Student: The site on this bacterial DUF3850 domain-containing protein features a loop phenylalanine, right after an aspartate and a glutamate. The target sequence is: MRTDFYEADEFTGSKGQHYATIDSDYRWEKGDEVWLDTAQGRFKLRVTWVVVNVATDGTVTRELLGLRV

My starting antibody Fv, numbered sequentially along each chain, is: VH: EVQLVESGGGLVQPGGSLRLSCAASGFTPGIRYMSWVRQAPGKGLEWVATINLNTGDTYYLDSVKGRFTISRDSSKNTLYLQMNSLRAEDTAVYYCAPIYNKRLVYWGQGTLVTVSS VL: DIQMTQSPSSLSASVGDRVTITCKASQNINSFVAWYQQKPGKAPKTLIYLDDLLETGVPSRFSGSGSGTDFTLTISSLQPEDFATYFCLQSFGGQPTFGQGTKVEIK

Folding the sequences together gives this model.
Amino acid sequence: MRTDFYEADEFTGSKGQHYATIDSDYRWEKGDEVWLDTAQGRFKLRVTWVVVNVATDGTVTRELLGLRV
Amino acid sequence: EVQLVESGGGLVQPGGSLRLSCAASGFTPGIRYMSWVRQAPGKGLEWVATINLNTGDTYYLDSVKGRFTISRDSSKNTLYLQMNSLRAEDTAVYYCAPIYNKRLVYWGQGTLVTVSS
Amino acid sequence: DIQMTQSPSSLSASVGDRVTITCKASQNINSFVAWYQQKPGKAPKTLIYLDDLLETGVPSRFSGSGSGTDFTLTISSLQPEDFATYFCLQSFGGQPTFGQGTKVEIK
């Protein structure tokens, strides 16, 4: 399953900067912490939202929003 | 060192106007939100307004919408709160504070606004 | 509008006591709770943010916990300098609201 990691906005909680795209079936939940290696460095994200997107063609993707901790 | 200095408070009659200023210095890069928070004498804290410094988007407490305007002057690194149609219940110390990582990370000393006939 | 109901309104305790302050949110707010300390005549300062993260320079006797709607600030061993009023803040969804405050008095 395509999984995208985003920054959660520091005030609204809305989807912000994109951090990573992976293919994974691991089930993250709110409150989980994940280390990300990016071109801009390594940092830890606390997951604040898990959003599942279902397209009309049946495609399922997942977005994880988080705050750097 | 981050420094926040509020000014512009004073005594004003109901229906009057006042403009508060917050001079900011010493910020780390990456502060995207600035807020006004108020505290009536002897009372609790109340969030008033927030501005996104990058987009200019603004957010207001419902009771101040249409009366208060938050803005900033990027050339002076100064935050403003224009308060119109003031009411007795707007009497408070007003603090400016940036938001970083879901908290009001620094607070100024506050400026007192008194709305009294 | 999300309301935060903070309790107790005030408490008295002795040095060394464990003190617990609670906030209940009117809806699920995830972990978006911060705790502030305010001493008379001073601006507030942050103790805890994102439910359980300790702000830099805050003593480890302060801790936060909670889930969903129920959140707690704990002072594990009350010190004389902890005389203050404490506030919770929810920051879920862009309209922050404070609890009404808890005044902690040292016996």

How do they meet?

Tutor: Every structure and binding outcome here is a prediction, with nothing measured. That phenylalanine, target F11, sits among heavy Y33, W47, T50, Y59 and I99 and light P96. Heavy-chain loops meet target D9 and E10, while the light chain reaches target R46, T48, W49 and L67 on the strands.

Student: Would I regret ordering light P96F, binding-wise?

Tutor: No, predicted binding improves. This CDR-L3 position packs against target F11 with either residue, but an aromatic ring probably fills the pocket better. Light G94 also gains a backbone hydrogen bond with F11. This becomes the baseline.

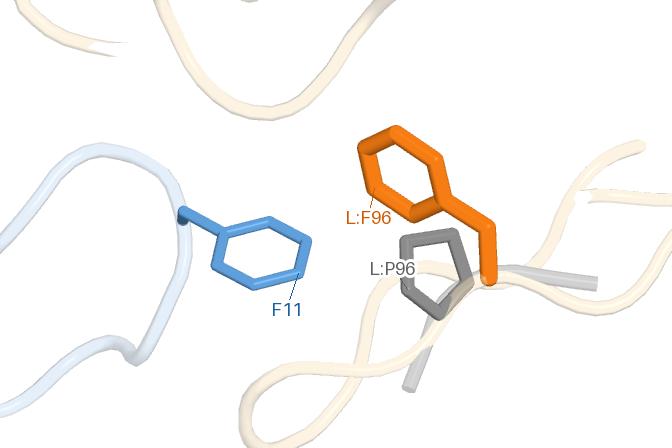
Light P96F beside target F11, with the old side chain gray, the new one orange and target residues blue. Here and below, any dashes link polar atoms that lie close in one sampled model; the text counts only contacts that most of the models share.

Student: Say whether heavy N101W raises binding.

Tutor: It doesn't; predicted binding falls sharply. In CDR-H3, the asparagine hydrogen-bonds with target E10 and the backbone of R68. Tryptophan trades those bonds for packing on target R46, L67 and V69, while heavy K102 loses its backbone bond to E10. The bulky ring may displace the loop.

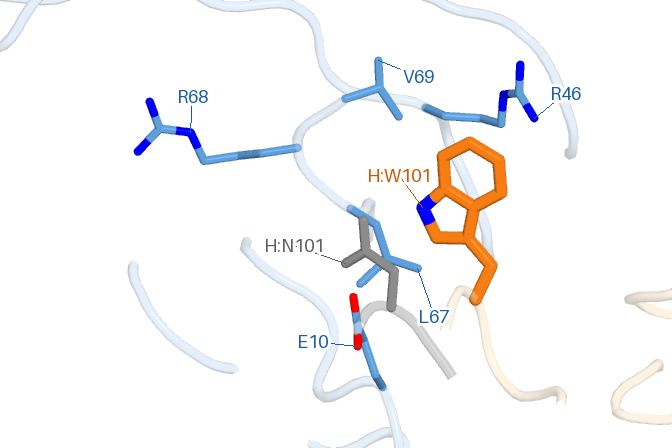
Heavy N101W with target E10, R46, L67, R68 and V69.

Student: Does heavy K102Q retain, exceed or fall short of the baseline's binding?

Tutor: It falls short in the prediction. Glutamine gains a hydrogen bond to target D9's backbone but gives up lysine's bond to F11's backbone and its packing on L67. Heavy N101 also loses its bond to E10. In this loop, the exchange apparently doesn't pay.

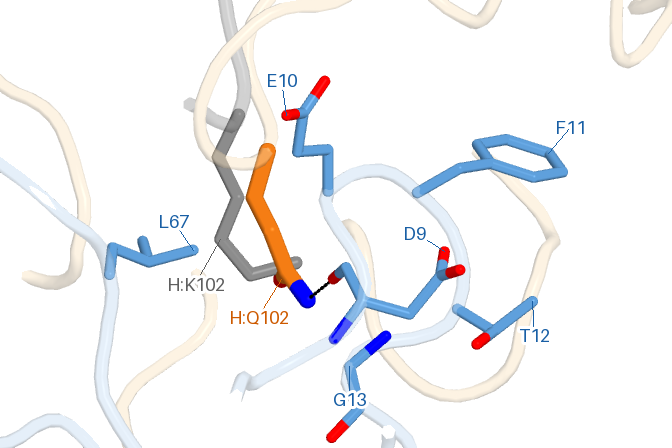
Heavy K102Q with target D9, E10, F11 and L67.

Student: Would I regret light N30L, G93K and F96Y together?

Tutor: Probably; modelled binding gets worse. Light L30, in CDR-L1, swaps a hydrogen bond to target T48's backbone for packing on K30 and W49. Light K93 only grazes the target. Light Y96 still meets target F11, though its hydroxyl may suit that greasy pocket poorly. No replacement can be blamed alone.

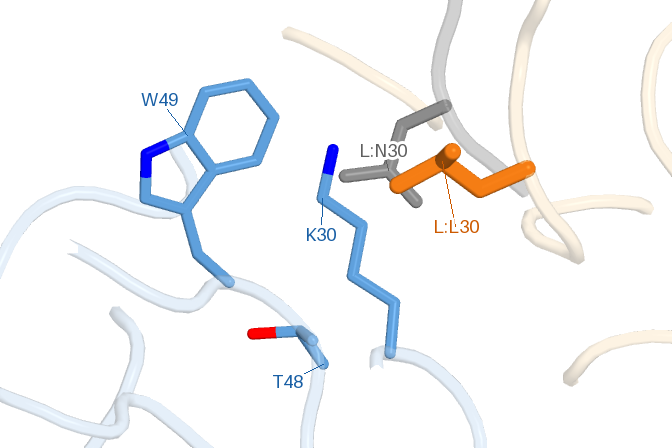
Light N30L with target K30, T48 and W49.

Student: Tell me whether heavy I99M, Y100D and N101D raise binding.

Tutor: They don't; they are predicted to lower it greatly. Heavy M99 adds packing on target E10, but heavy D100 makes no lasting contact, D101 loses the asparagine's hydrogen bonds, and K102 loses its bonds to target E10 and F11. New negative charges near an acidic loop are a plausible cause.

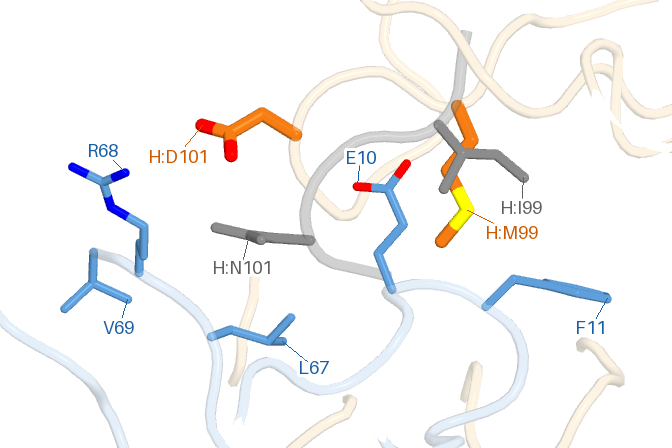
Heavy I99M and N101D with target E10, F11, L67 and R68.

Student: How does heavy K102G with light N30G and F92Y compare with the baseline?

Tutor: It falls short on computed binding. Heavy G102 gives up lysine's bonds and packing around target E10, light G30 loses the bond to target T48, and light Y92 leaves target W49. The glycines remove side chains and may also loosen their loops.

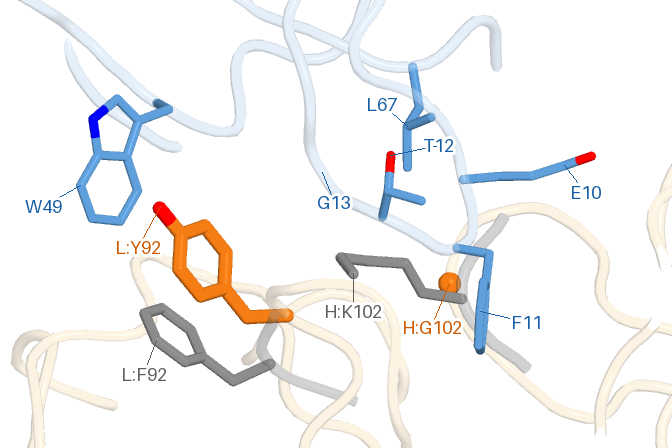
Heavy K102G and light F92Y with target E10, F11, W49 and L67.

Student: Is heavy R32K and I99L with light L53M an order I'd regret?

Tutor: Probably; expected binding drops. In CDR-H1, heavy R32 forms salt bridges with target E7 and E10, whereas lysine pairs with D9. Heavy L99 and light M53 add packing on target E10 and R46 respectively, but heavy K102 loses its backbone bond to E10. Extra packing seems not to offset the altered polar contacts.

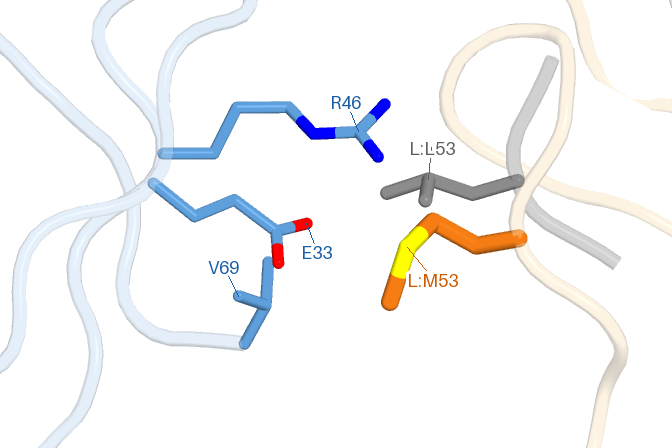
Light L53M with target E33, R46 and V69.

Student: Say whether heavy Y100H and N101L with light S91V raise binding.

Tutor: They do, by prediction. Light V91 packs against target F11, which serine only brushed. Heavy L101 loses the bond to target R68 but keeps its backbone bond to E10 and rests on L67, while heavy H100 barely reaches E10. Modest hydrophobic side chains plausibly suit F11 and L67, though the credit is shared. This mutant is the new baseline.

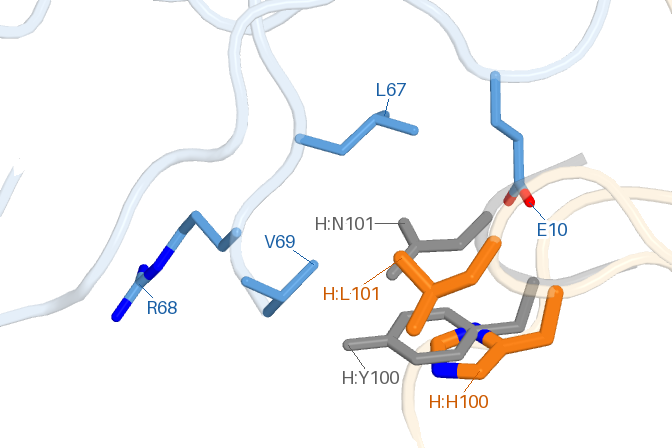
Heavy N101L and Y100H with target E10, L67, R68 and V69.

Student: Does the light S31G, L50Y and D52E mutant match, beat or trail it?

Tutor: It trails far behind in predicted binding. Light G31 keeps the backbone bond to target K30. In CDR-L2, light E52 keeps the salt bridge to target R46, and light Y50 keeps its backbone bond there while adding packing on R46, L67 and V69. The contacts don't explain the drop.

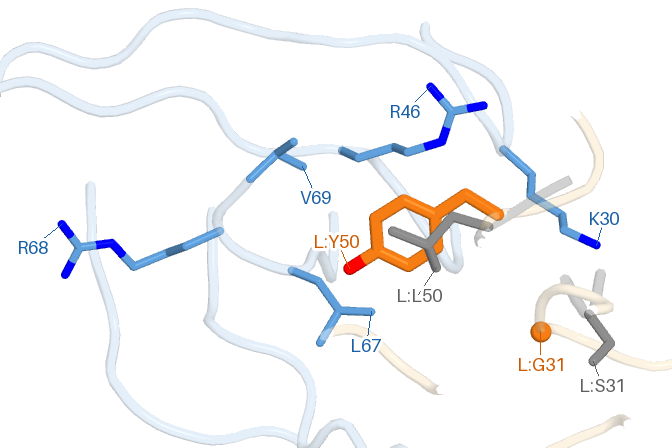
Light L50Y and S31G with target K30, R46, L67 and V69.

Student: Would I regret heavy Y33F and H100T with light G94A?

Tutor: Probably; predicted binding is much worse, and the complex is too uncertain to read new contacts from. Phenylalanine lacks the hydroxyl that heavy Y33 offers target D9, and alanine may strain the backbone where light G94 bonds with target F11. Both explanations are guesses.

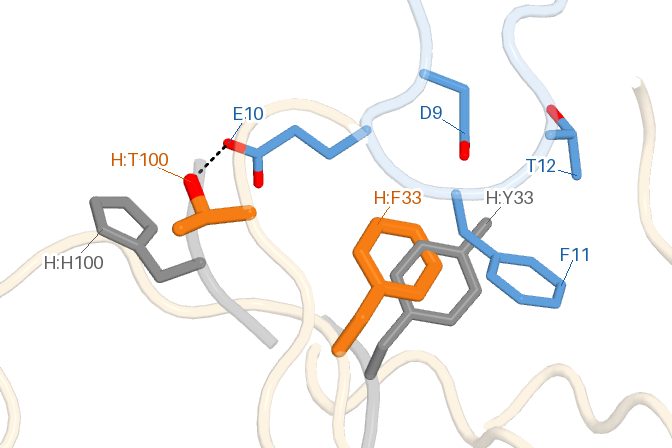
Heavy Y33F and H100T with target D9, E10, F11 and T12.

Student: Do heavy Y33L, Y59Q and I99Y raise binding?

Tutor: They don't; modelled binding falls steeply. Heavy L33 keeps target F11 but loses D9 and E10, and heavy Q59, in CDR-H2, loses target T12. Heavy Y99 gains a bond to E10's backbone, while heavy K102 loses some of its hold on E10. Removing aromatic walls around F11 probably costs more than the new ring supplies.

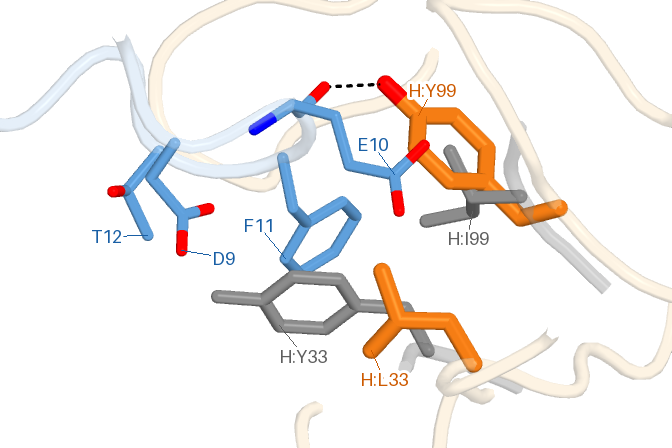
Heavy Y33L and I99Y with target D9, E10, F11 and T12.

Student: Determine where light N30Y stands against the baseline.

Tutor: It retains about the same predicted binding. Here the asparagine packs on target K30 and W49, and tyrosine keeps only W49. A larger ring seems to add nothing, so the baseline stays.

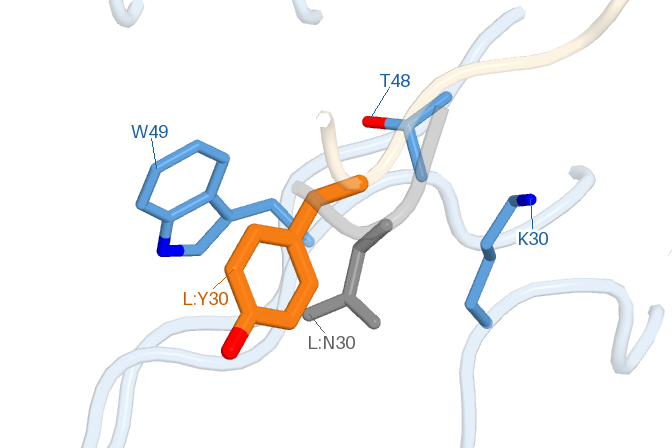
Light N30Y with target K30, T48 and W49.

Student: Would I regret heavy I99S and K102Q with light I29T?

Tutor: No, computed binding improves. Heavy S99 gives up packing on target E10 and F11, but heavy H100 gains a backbone bond to E10, and heavy Q102 holds E10 and L67. Light T29 gains a backbone bond to target K30, although light D51 loses its salt bridge there. Since K102Q alone hurt the earlier prediction, its surroundings probably matter; serine may let the loop settle differently. All three carry forward.

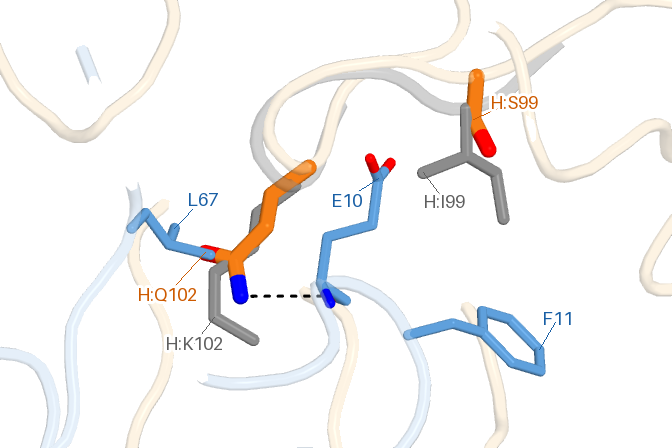
Heavy K102Q and I99S with target E10, F11 and L67.

Student: Say whether heavy Y33L with light T29V and L50E raises binding.

Tutor: It doesn't; expected binding is far lower. Heavy L33 again loses target D9, light V29 loses the bond to target K30, and heavy H100 loses its bond to target E10. New salt bridges, from light E50 to target R46 and light D51 to K30, apparently can't compensate.

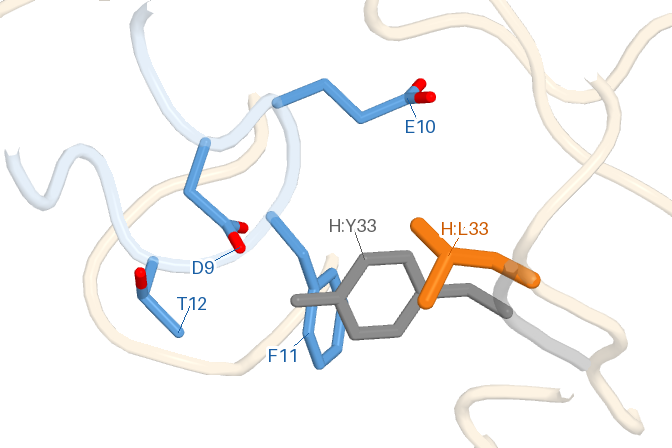
Heavy Y33L with target D9, E10, F11 and T12.

Student: Does heavy G30S with light F92Y and G93R retain, exceed or fall short of baseline binding?

Tutor: It roughly retains it in the prediction. Heavy 30 and light 92 make no persistent contact before or after, and light R93 only skims target F11 and T12. These positions seem peripheral, and the baseline stands.

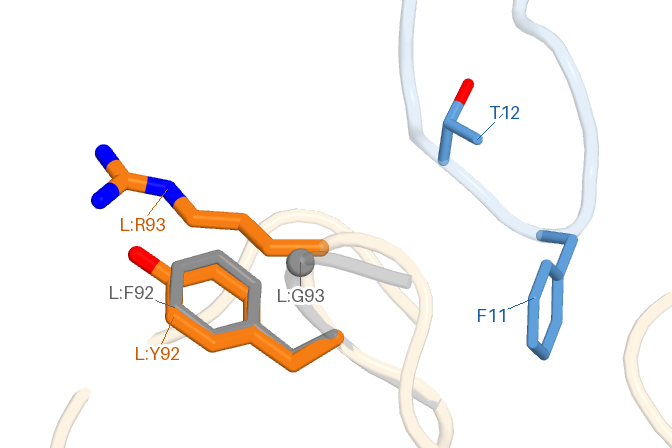
Light G93R and F92Y with target F11 and T12.

Student: Which design is best overall?

Tutor: The one carrying heavy I99S, Y100H, N101L and K102Q with light I29T, S91V and P96F. Its predicted binding is far better than the start's, with a confidently modelled interface. Its sequence is: VH: EVQLVESGGGLVQPGGSLRLSCAASGFTPGIRYMSWVRQAPGKGLEWVATINLNTGDTYYLDSVKGRFTISRDSSKNTLYLQMNSLRAEDTAVYYCAPSHLQRLVYWGQGTLVTVSS VL: DIQMTQSPSSLSASVGDRVTITCKASQNTNSFVAWYQQKPGKAPKTLIYLDDLLETGVPSRFSGSGSGTDFTLTISSLQPEDFATYFCLQVFGGQFTFGQGTKVEIK

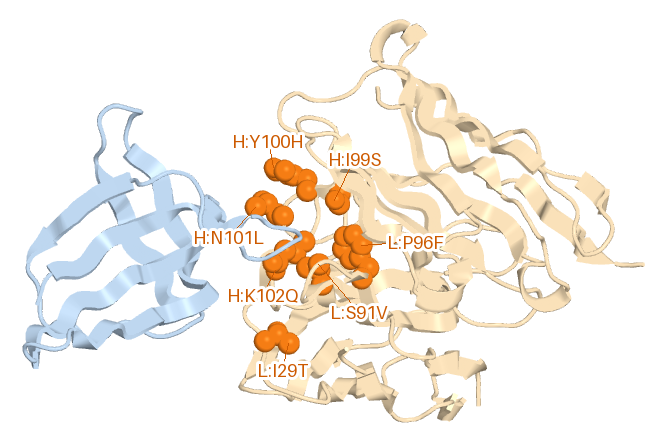
The final complex, with the target pale blue, the binder pale orange and side chains that differ from the start as orange spheres.

Student: What does this target want from a binder?

Tutor: The predictions favor an aromatic and hydrophobic pocket for target F11, built from heavy Y33, W47, T50 and Y59 with light V91 and F96, plus a backbone bond from light G94. Only light P96F shows a gain in isolation. They favor tyrosine at heavy 33, bonding to target D9: every mutant lacking it fares far worse, though each has other replacements too.

Target E10 is best met by hydrogen bonds from CDR-H3, with a small serine at heavy 99, leucine at 101 and glutamine at 102 working in combination. On the light side, the favored design has backbone bonds from T29 and S31 to target K30, F32 packing across target R46 and T48, and D52 pairing with R46.

The predictions argue against tryptophan at heavy 101 and, less certainly, against acidic residues in CDR-H3, glycine at heavy 102, and tyrosine or glutamate at light 50. Extra packing or salt bridges are not enough, especially when they come with a weaker modelled hold on target D9, E10 and F11.